# Reviewing an antibody Fv against a resolvase domain protein

The target was a resolvase domain protein from Clostridia.

Target sequence: MVQQKRAWLYCRIDAPEDKQGSLKGQEKELIDYAEQMGFEIIGISRDIGSGLNFKRNGIAEVSAAAAMGRMDALLITNISRIGRDTGKTIRFITMLYKMGIRIYSPAEGEIAALANEHNPFNKVQG

Starting Fv: VH: QITLKESGPTLVKPTQTLTLTCTVSGFSVTHAFMHWIRQPPGKALEWLGVIYNNGNTDYNAAFMSRLTITKDNSKNQVVLTMNNMDPVDTATYYCARWDLFGFYLDYWGQGTLVTVSS VL: DIQMTQSPSSLSASVGDRVTITCKASQDIDDFLAWYQQKPGKAPKLLIYDADTRETGVPDRFSGSGYGTDFTFTISSLQPEDIATYFCQQSYVDTITFGQGTKLEIK

This is the structural model for those sequences.
């Protein structure tokens, strides 16, 4: 028996005229992926704006839902959708992993394993 | 309104085990990362460890051999246990809430002074 | 391990003065730096996060700046209620570490 996992979808484009990062295109790709993989879609969050900071409404929605234990997985088309700042993106991914949330991309597969190598709370010094 | 309050013994003898409880109201510990931090008299703050919303933990390596953080979801409490106390462990102990994606401690308890002496 | 070196360790200033405190990180921490105020006998209170962003309810006279390794905290016009110890905190990699603190007194 395959246990259905609860997925949240996140889409972002830098600007409305982004031909390759269309929100509707990302959303469609992720919905199709969720169906293929057997995820139950619990929510969808979207942002139009720069990935250089994390003060976006869609990321805030994902964050709140994750903290409340509403999702088992976050689906994105690629890592750059979360953010373009490496340090902040790794922080975000690491926190989701610490909450038991796995991150998937149709193109990249499961992402959470890479985040473990950069967890700021796991490196300790006596 | 959010409150955190540390409780437990204020005097512990060397080699004994310290147990402190952080009682939380205004939010659920099942939706938060909770930290323990201590401050020896006149010295800098030292991070001890964190318990995540799901119950997983991470500890400062300097303390991990004698430190355990647990929580009781039904009582909305976080518990610090530290074995083999020594006079150098004399400090004010704080519990604090981590802002999940801001990476800072937004709410702190009042702290409780624990003195370790014969 | 990321060491946070704070200076000065103490300072004394008059009401209305501009006060500046610095933290230096032993390695690049981007802007993952917070500033806290700790009044005598009380828990720390967050003032600034992400190096330069004021927490809600924090007066405009408090500000922060910096990126990488060198960070500055400023009180633009010192008030009597600002007597406290101020310290920085990094949360980039490794464990959370705190600066040693700067004790601020009013002349």
């Amino acid at each position: 028996m395959v246990q259905q996992k609860r997925a949240w979808l996140y889409c972002r484009i830098d600007a409305p005229e982004d031909k390759q990062g269309s929100l509707k295109g990302q959303e469609k790709e992720l919905i199709d992926y969720a169906e293929q993989m057997g995820f139950e879609i619990i929510g969808i969050s979207r942002d139009i704006g720069s990935g250089l900071n994390f003060k976006r409404n869609g990321i805030a929605e994902v964050s709140a839902a994750a903290a409340m234990g509403r999702m088992d997985a976050l689906l994105i088309t690629n890592i750059s959708r979360i953010g373009r700042d490496t340090g902040k993106t790794i922080r975000f991914i690491t926190m989701l992993y610490k909450m038991g949330i796995r991150i998937y991309s149709p193109a990249e597969g499961e992402i959470a394993a890479l985040a473990n190598e950069h967890n700021p709370f796991n490196k300790v010094q006596g | 309104q959010i409150t955190l309050k540390e409780s437990g013994p204020t005097l512990v003898k060397p080699t004994q085990t310290l147990t402190l409880t952080c009682t939380v109201s205004g939010f659920s510990v099942t939706h938060a990362f909770m930290h323990w931090i201590r401050q020896p008299p006149g010295k800098a703050l030292e991070w001890l460890g964190v318990i995540y919303n799901n119950g997983n933990t991470d500890y400062n390596a300097a303390f991990m051999s004698r430190l355990t953080i647990t929580k009781d979801n039904s009582k909305n409490q976080v518990v610090l246990t530290m074995n083999n106390m020594d006079p150098v462990d004399t400090a004010t102990y704080y519990c604090a809430r981590w802002d999940l994606f801001g990476f800072y401690l937004d709410y702190w308890g009042q702290g409780t002074l624990v003195t370790v002496s014969s | 391990d990321i060491q946070m070196t704070q200076s000065p360790s103490s300072l004394s200033a008059s009401v209305g003065d501009r006060v500046t405190i610095t933290c230096k990180a032993s390695q690049d921490i981007d802007d993952f730096l917070a500033w806290y105020q700790q009044k005598p006998g009380k828990a720390p209170k967050l003032l600034i996060y992400d190096a330069d962003t004021r927490e809600t309810g924090v007066p405009d006279r408090f500000s922060g700046s910096g990126y990488g390794t060198d960070f500055t905290f400023t009180i633009s016009s010192l008030q009597p209620e600002d007597i406290a110890t101020y310290f920085c905190q990094q949360s980039y990699v490794d464990t959370i570490t705190f600066g040693q603190g700067t004790k601020l007194e009013i002349k």

All structures and binding effects described here came from computation, not measurement.

## The heavy-chain loops and the target's nonpolar surface

The first variant changed heavy phenylalanine 101 to leucine and light valine 93 to threonine (numbering each chain sequentially). It was predicted to be helpful and became the current lead. Phenylalanine had rested on target Ser63, Phe92 and Met95; in a shifted pose, leucine exchanged Met95 for Phe54 and Ala60, perhaps fitting this nonpolar patch more easily. Light Thr93 only grazed the target, though neither swap was tested alone.

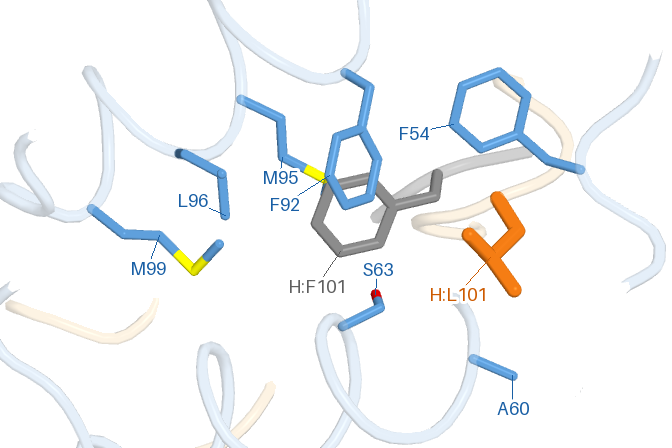
Heavy phenylalanine 101 to leucine near target Phe54, Ala60 and Phe92, with the old side chain gray, the new one orange and target residues blue. These views use one predicted model apiece and draw its polar contacts as dashes; the text follows the consensus of the predictions, so the two can differ.

Heavy threonine 30 to serine with heavy phenylalanine 33 to isoleucine was expected to give a stronger binder, and both were carried forward. Heavy position 30 still just brushed target Ala67. Isoleucine kept target Met99 but released Met95, which heavy Tyr52 and Trp98 picked up, so removing the ring may have made room for them.

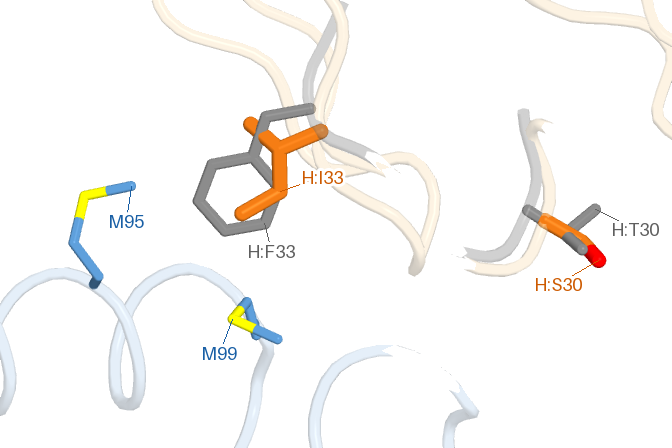
Heavy phenylalanine 33 to isoleucine and threonine 30 to serine, with target Met95 and Met99.

Changing heavy asparagine 54 to glutamate and light tyrosine 92 to alanine was predicted to be very harmful. Asparagine had hydrogen-bonded to the target backbone at Lys98 and Met99; glutamate, lacking a side-chain donor, merely lay against Gly100. Heavy Asn53 lost its backbone bonds too, while light position 92 remained peripheral.

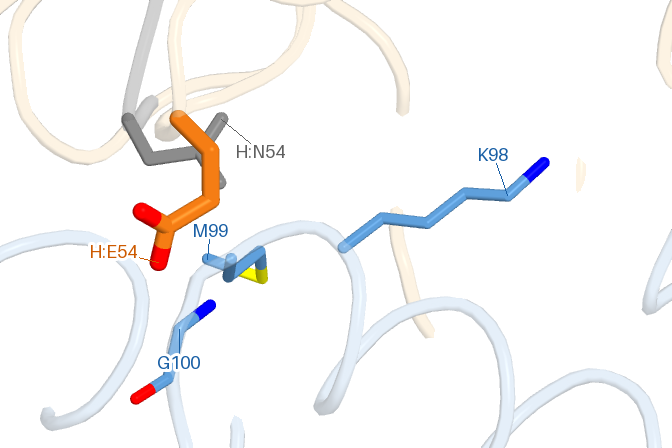
Heavy asparagine 54 to glutamate by target Lys98, Met99 and Gly100, with the old binder overlaid on the new pose.

Heavy asparagine 53 to histidine, paired with heavy leucine 101 to phenylalanine, was expected to make a much weaker binder. Histidine touched target Ala67 and Met99 but lacked asparagine's bonds to the Ala66 and Ala67 backbone. Phenylalanine missed target Phe54 and Phe92, which leucine had reached. Either loss could have mattered.

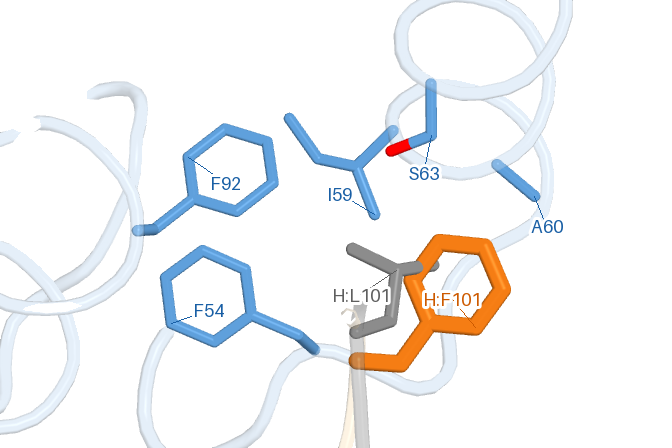
Heavy leucine 101 to phenylalanine among target Phe54, Ile59, Ala60, Ser63 and Phe92.

## The target's basic residues and the methionines between them

Next came heavy aspartate 58 to lysine and light phenylalanine 32 to tyrosine, together predicted to be very harmful. A salt bridge to target Lys98 became a meeting of like charges. That probably outweighed tyrosine's new hydrogen bonds to the target backbone at Gly87 and Lys88.

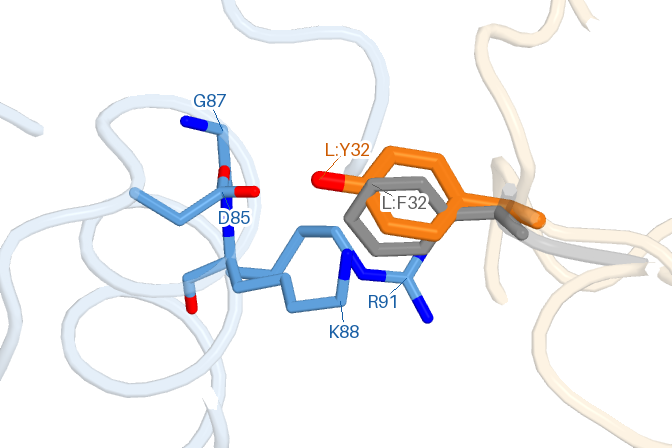
Light phenylalanine 32 to tyrosine beside target Gly87, Lys88 and Arg91.

With heavy phenylalanine 103 to tyrosine and light phenylalanine 32 to arginine, a weaker binder was expected. Tyrosine kept target Arg91 and gained Met95, but left Phe54, Lys88 and Phe92. Arginine retained only target Lys88 from the old ring's contacts with Gly87, Lys88 and Arg91, and its charge may have suited that basic patch poorly.

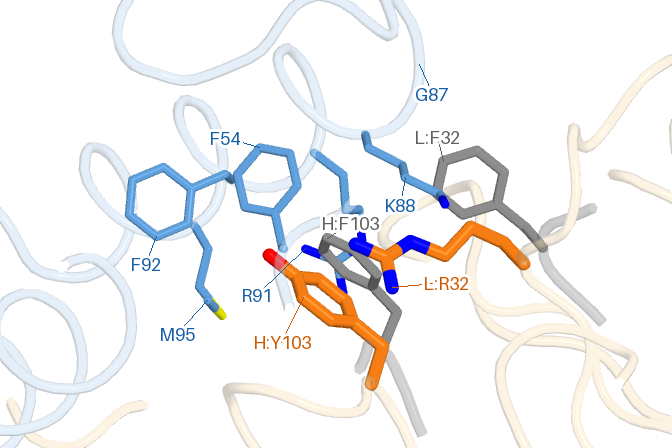
Heavy phenylalanine 103 to tyrosine and light phenylalanine 32 to arginine, around target Lys88, Arg91 and Phe92.

Swapping heavy isoleucine 33 to glutamate and light threonine 93 to tyrosine was predicted to do considerable harm. Glutamate still met target Met99, tyrosine only skimmed the target, and heavy Phe103 lost target Phe92. These modest changes explained little, although placing a charge against methionine may have been costly.

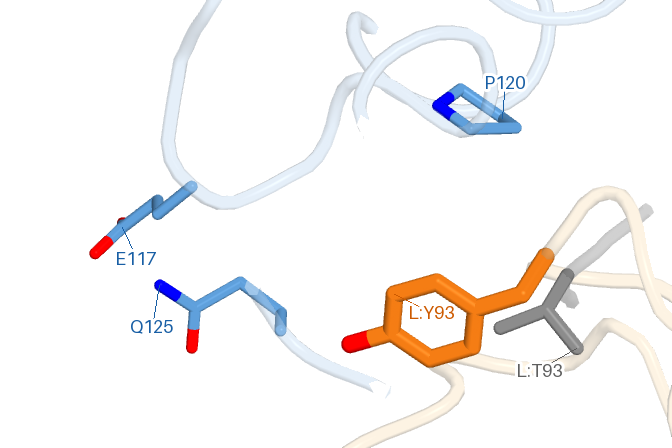
Light threonine 93 to tyrosine near target Glu117, Pro120 and Gln125.

The variant combining heavy isoleucine 33 to tryptophan with light aspartate 31 to glutamate was expected to bind more weakly. Tryptophan added target Met95 and Lys98 to its Met99 contact, but heavy Tyr52, Asn56 and Asp58 each lost a contact there, suggesting crowding. Light Glu31 preserved the salt bridge to target Lys88.

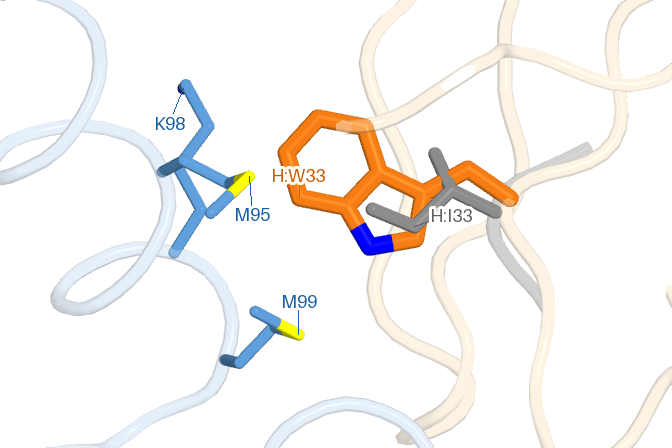
Heavy isoleucine 33 to tryptophan with target Met95, Lys98 and Met99.

For heavy aspartate 58 to proline plus heavy leucine 101 to serine, the prediction was a much weaker binder. Proline gave up the salt bridge to target Lys98. Small, polar serine scarcely reached target Phe54 and Ser63, vacating the patch that leucine had covered.

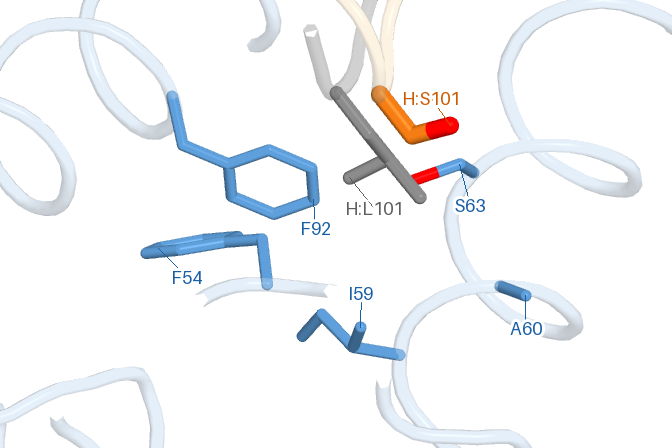
Heavy leucine 101 to serine with target Phe54, Ser63 and Phe92.

Heavy leucine 100 to serine and heavy leucine 101 to methionine were jointly predicted to be harmful. Serine hydrogen-bonded to target Ser63 but lost Phe92 and Met99, and methionine also let go of Phe92. The polar bond apparently did not repay the lost nonpolar contact.

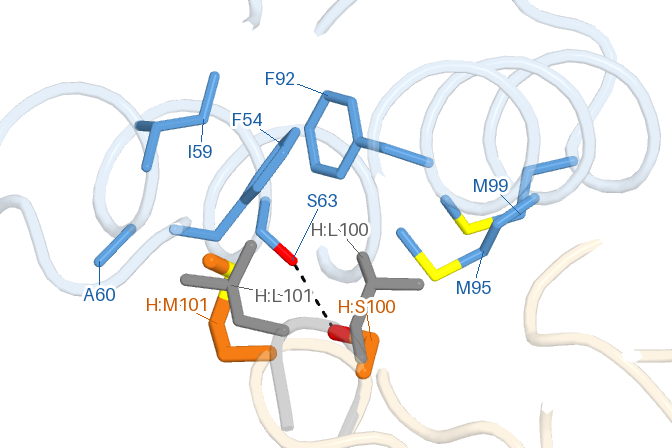
Heavy leucine 100 to serine and leucine 101 to methionine, near target Ser63, Phe92 and Met95.

## The light chain around target Asp85 and Lys88

Heavy threonine 57 to lysine with light aspartate 30 to serine was predicted to be harmless but no help, so the current lead stayed. Heavy position 57 had no stable target contact either way. Serine removed a like charge near target Asp85 without forming a bond, and heavy Phe103 slipped off target Lys88.

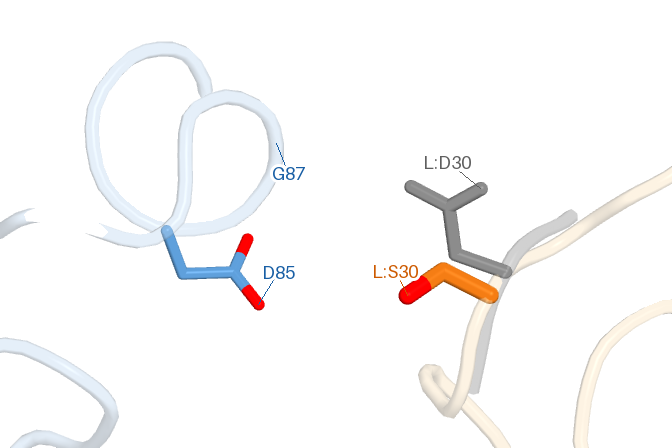
Light aspartate 30 to serine near target Asp85 and Gly87.

Light aspartate 30 to serine returned alongside light phenylalanine 32 to leucine. This variant was expected to be a stronger binder and became the current lead. Leucine kept target Lys88 and Arg91 while leaving Gly87. Light Ser30 and framework residue light Tyr67 now hydrogen-bonded to target Asp85, and light Asp50 formed a salt bridge with target Lys88. Since serine had brought no gain in its previous pairing, the smaller leucine may have let this network form.

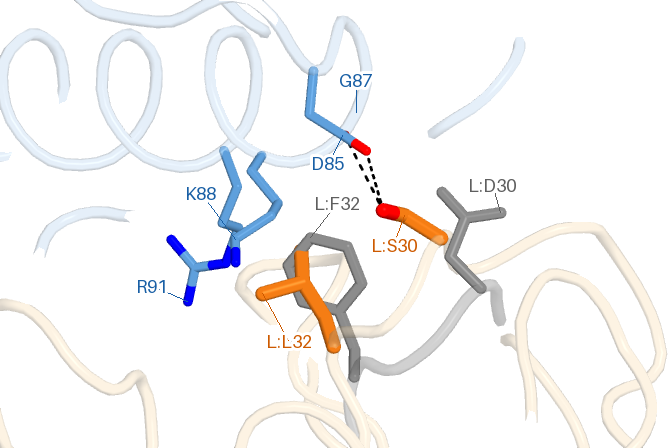
Light phenylalanine 32 to leucine and aspartate 30 to serine, with target Asp85, Lys88 and Arg91.

On that background, heavy histidine 31 to tyrosine and light leucine 32 to glutamine were predicted to be harmful. Tyrosine lay against target Met68 as histidine had. The more polar glutamine lost target Arg91, and the bonds to target Asp85 disappeared, making the light swap the likelier cause.

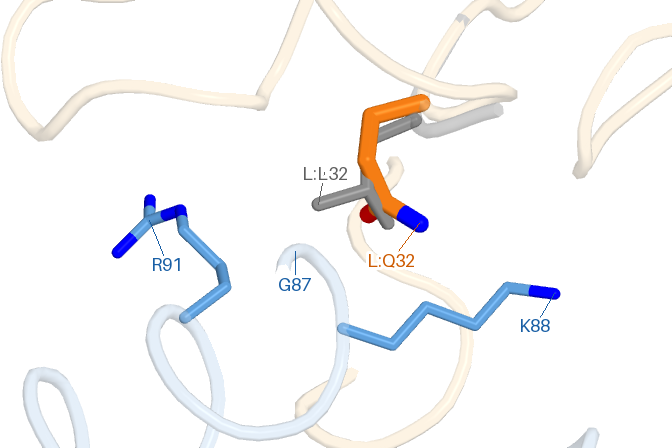
Light leucine 32 to glutamine beside target Gly87, Lys88 and Arg91.

## The target backbone at Ala67 and the surface around Arg91

Heavy asparagine 53 to leucine with light serine 30 to arginine was expected to weaken binding greatly. Leucine touched target Ala67 and Met99 but could not replace asparagine's backbone hydrogen bonds. Arginine turned serine's bond with target Asp85 into a salt bridge, yet light Asp31, Leu32 and Tyr67 all lost contacts.

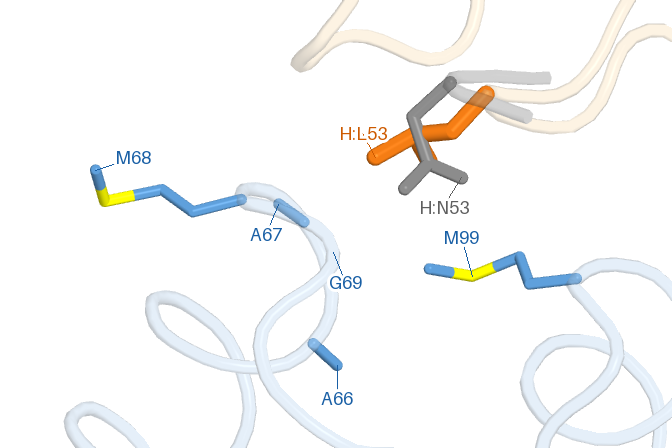
Heavy asparagine 53 to leucine near target Ala66, Ala67 and Met99.

After heavy isoleucine 33 to leucine and heavy phenylalanine 103 to asparagine, predicted binding was about unchanged, and neither swap was kept. Leucine loosened contact with target Met99, while asparagine abandoned Phe54, Phe92 and Met95 and only brushed Arg91. New hydrogen bonds from light Tyr92 to target Asn116 and Asn122 may have compensated.

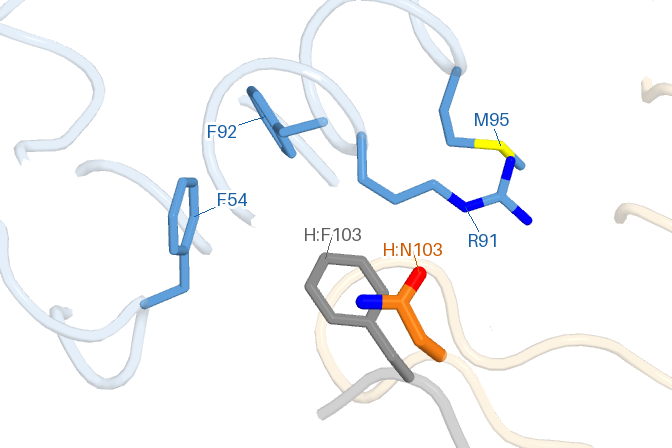
Heavy phenylalanine 103 to asparagine with target Phe54, Arg91, Phe92 and Met95.

Pairing heavy asparagine 53 to histidine with light threonine 93 to valine was predicted to be very harmful. Histidine kept the backbone bond to target Ala66 but lost the one to Ala67. Valine gained a backbone hydrogen bond with target Arg91, which threonine had only grazed, so histidine seemed the likelier liability.

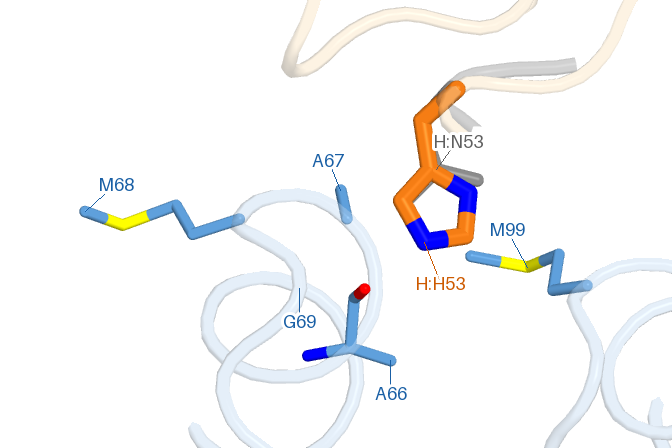
Heavy asparagine 53 to histidine near target Ala66, Ala67 and Met99.

Heavy asparagine 53 to arginine and light aspartate 50 to glutamine were expected to yield a weaker binder. Arginine bonded to the target backbone at Ala66 and Met99 instead of Ala66 and Ala67. Neutral glutamine forfeited the salt bridge to target Lys88, so either swap could have contributed.

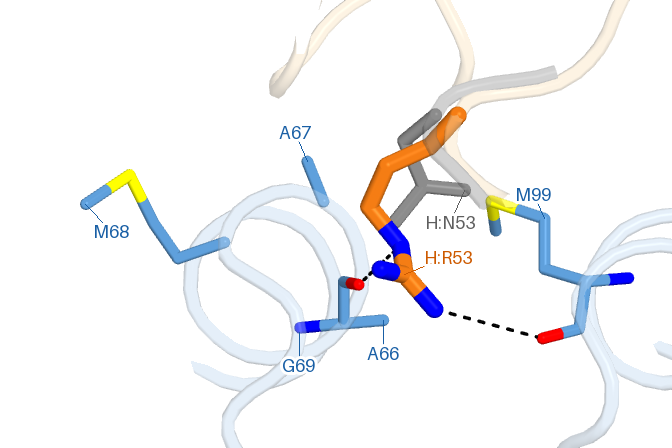
Heavy asparagine 53 to arginine near target Ala66, Ala67, Gly69 and Met99.

## The whole interface

The best design was the variant that introduced light Ser30 and Leu32 together, on top of heavy Ser30, Ile33 and Leu101 and light Thr93. It was expected to be a much stronger binder than the starting Fv.

Final Fv: VH: QITLKESGPTLVKPTQTLTLTCTVSGFSVSHAIMHWIRQPPGKALEWLGVIYNNGNTDYNAAFMSRLTITKDNSKNQVVLTMNNMDPVDTATYYCARWDLLGFYLDYWGQGTLVTVSS VL: DIQMTQSPSSLSASVGDRVTITCKASQDISDLLAWYQQKPGKAPKLLIYDADTRETGVPDRFSGSGYGTDFTFTISSLQPEDIATYFCQQSYTDTITFGQGTKLEIK

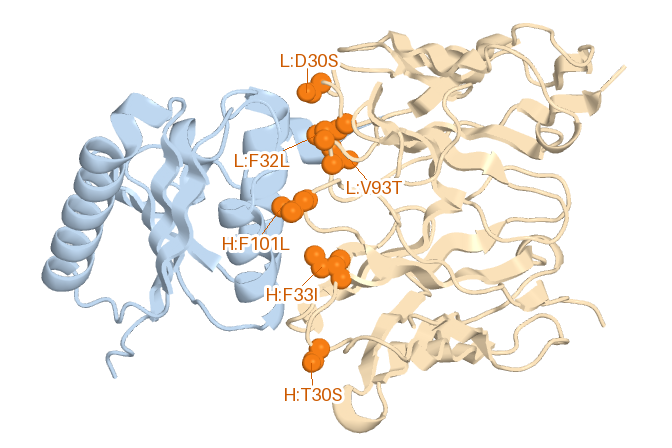
The final complex, with the target pale blue, the binder pale orange and side chains that differ from the start as orange spheres.

The predictions favored medium-sized aliphatic side chains: heavy Leu101 against target Phe54, Ile59, Ala60 and Phe92, heavy Leu100 beside it, heavy Ile33 on target Met99, and light Leu32 along target Lys88 and Arg91. Heavy Phe103 made broad contact but appeared replaceable in one pairing.

Around these, they favored short amides at heavy 53 and 54 to bond with the target backbone, and aspartates at heavy 58 for target Lys98 and at light 31 and 50 for target Lys88. Light Ser30 suited target Asp85 when accompanied by light Leu32.

They disfavored replacing heavy Asn53 or Asn54, a large ring or a charge at heavy 33, serine at heavy 100 or 101, phenylalanine at heavy 101, polar residues at light 32, and positive charges facing the target's lysines. Because every variant carried two swaps, these single-position preferences remained inferences.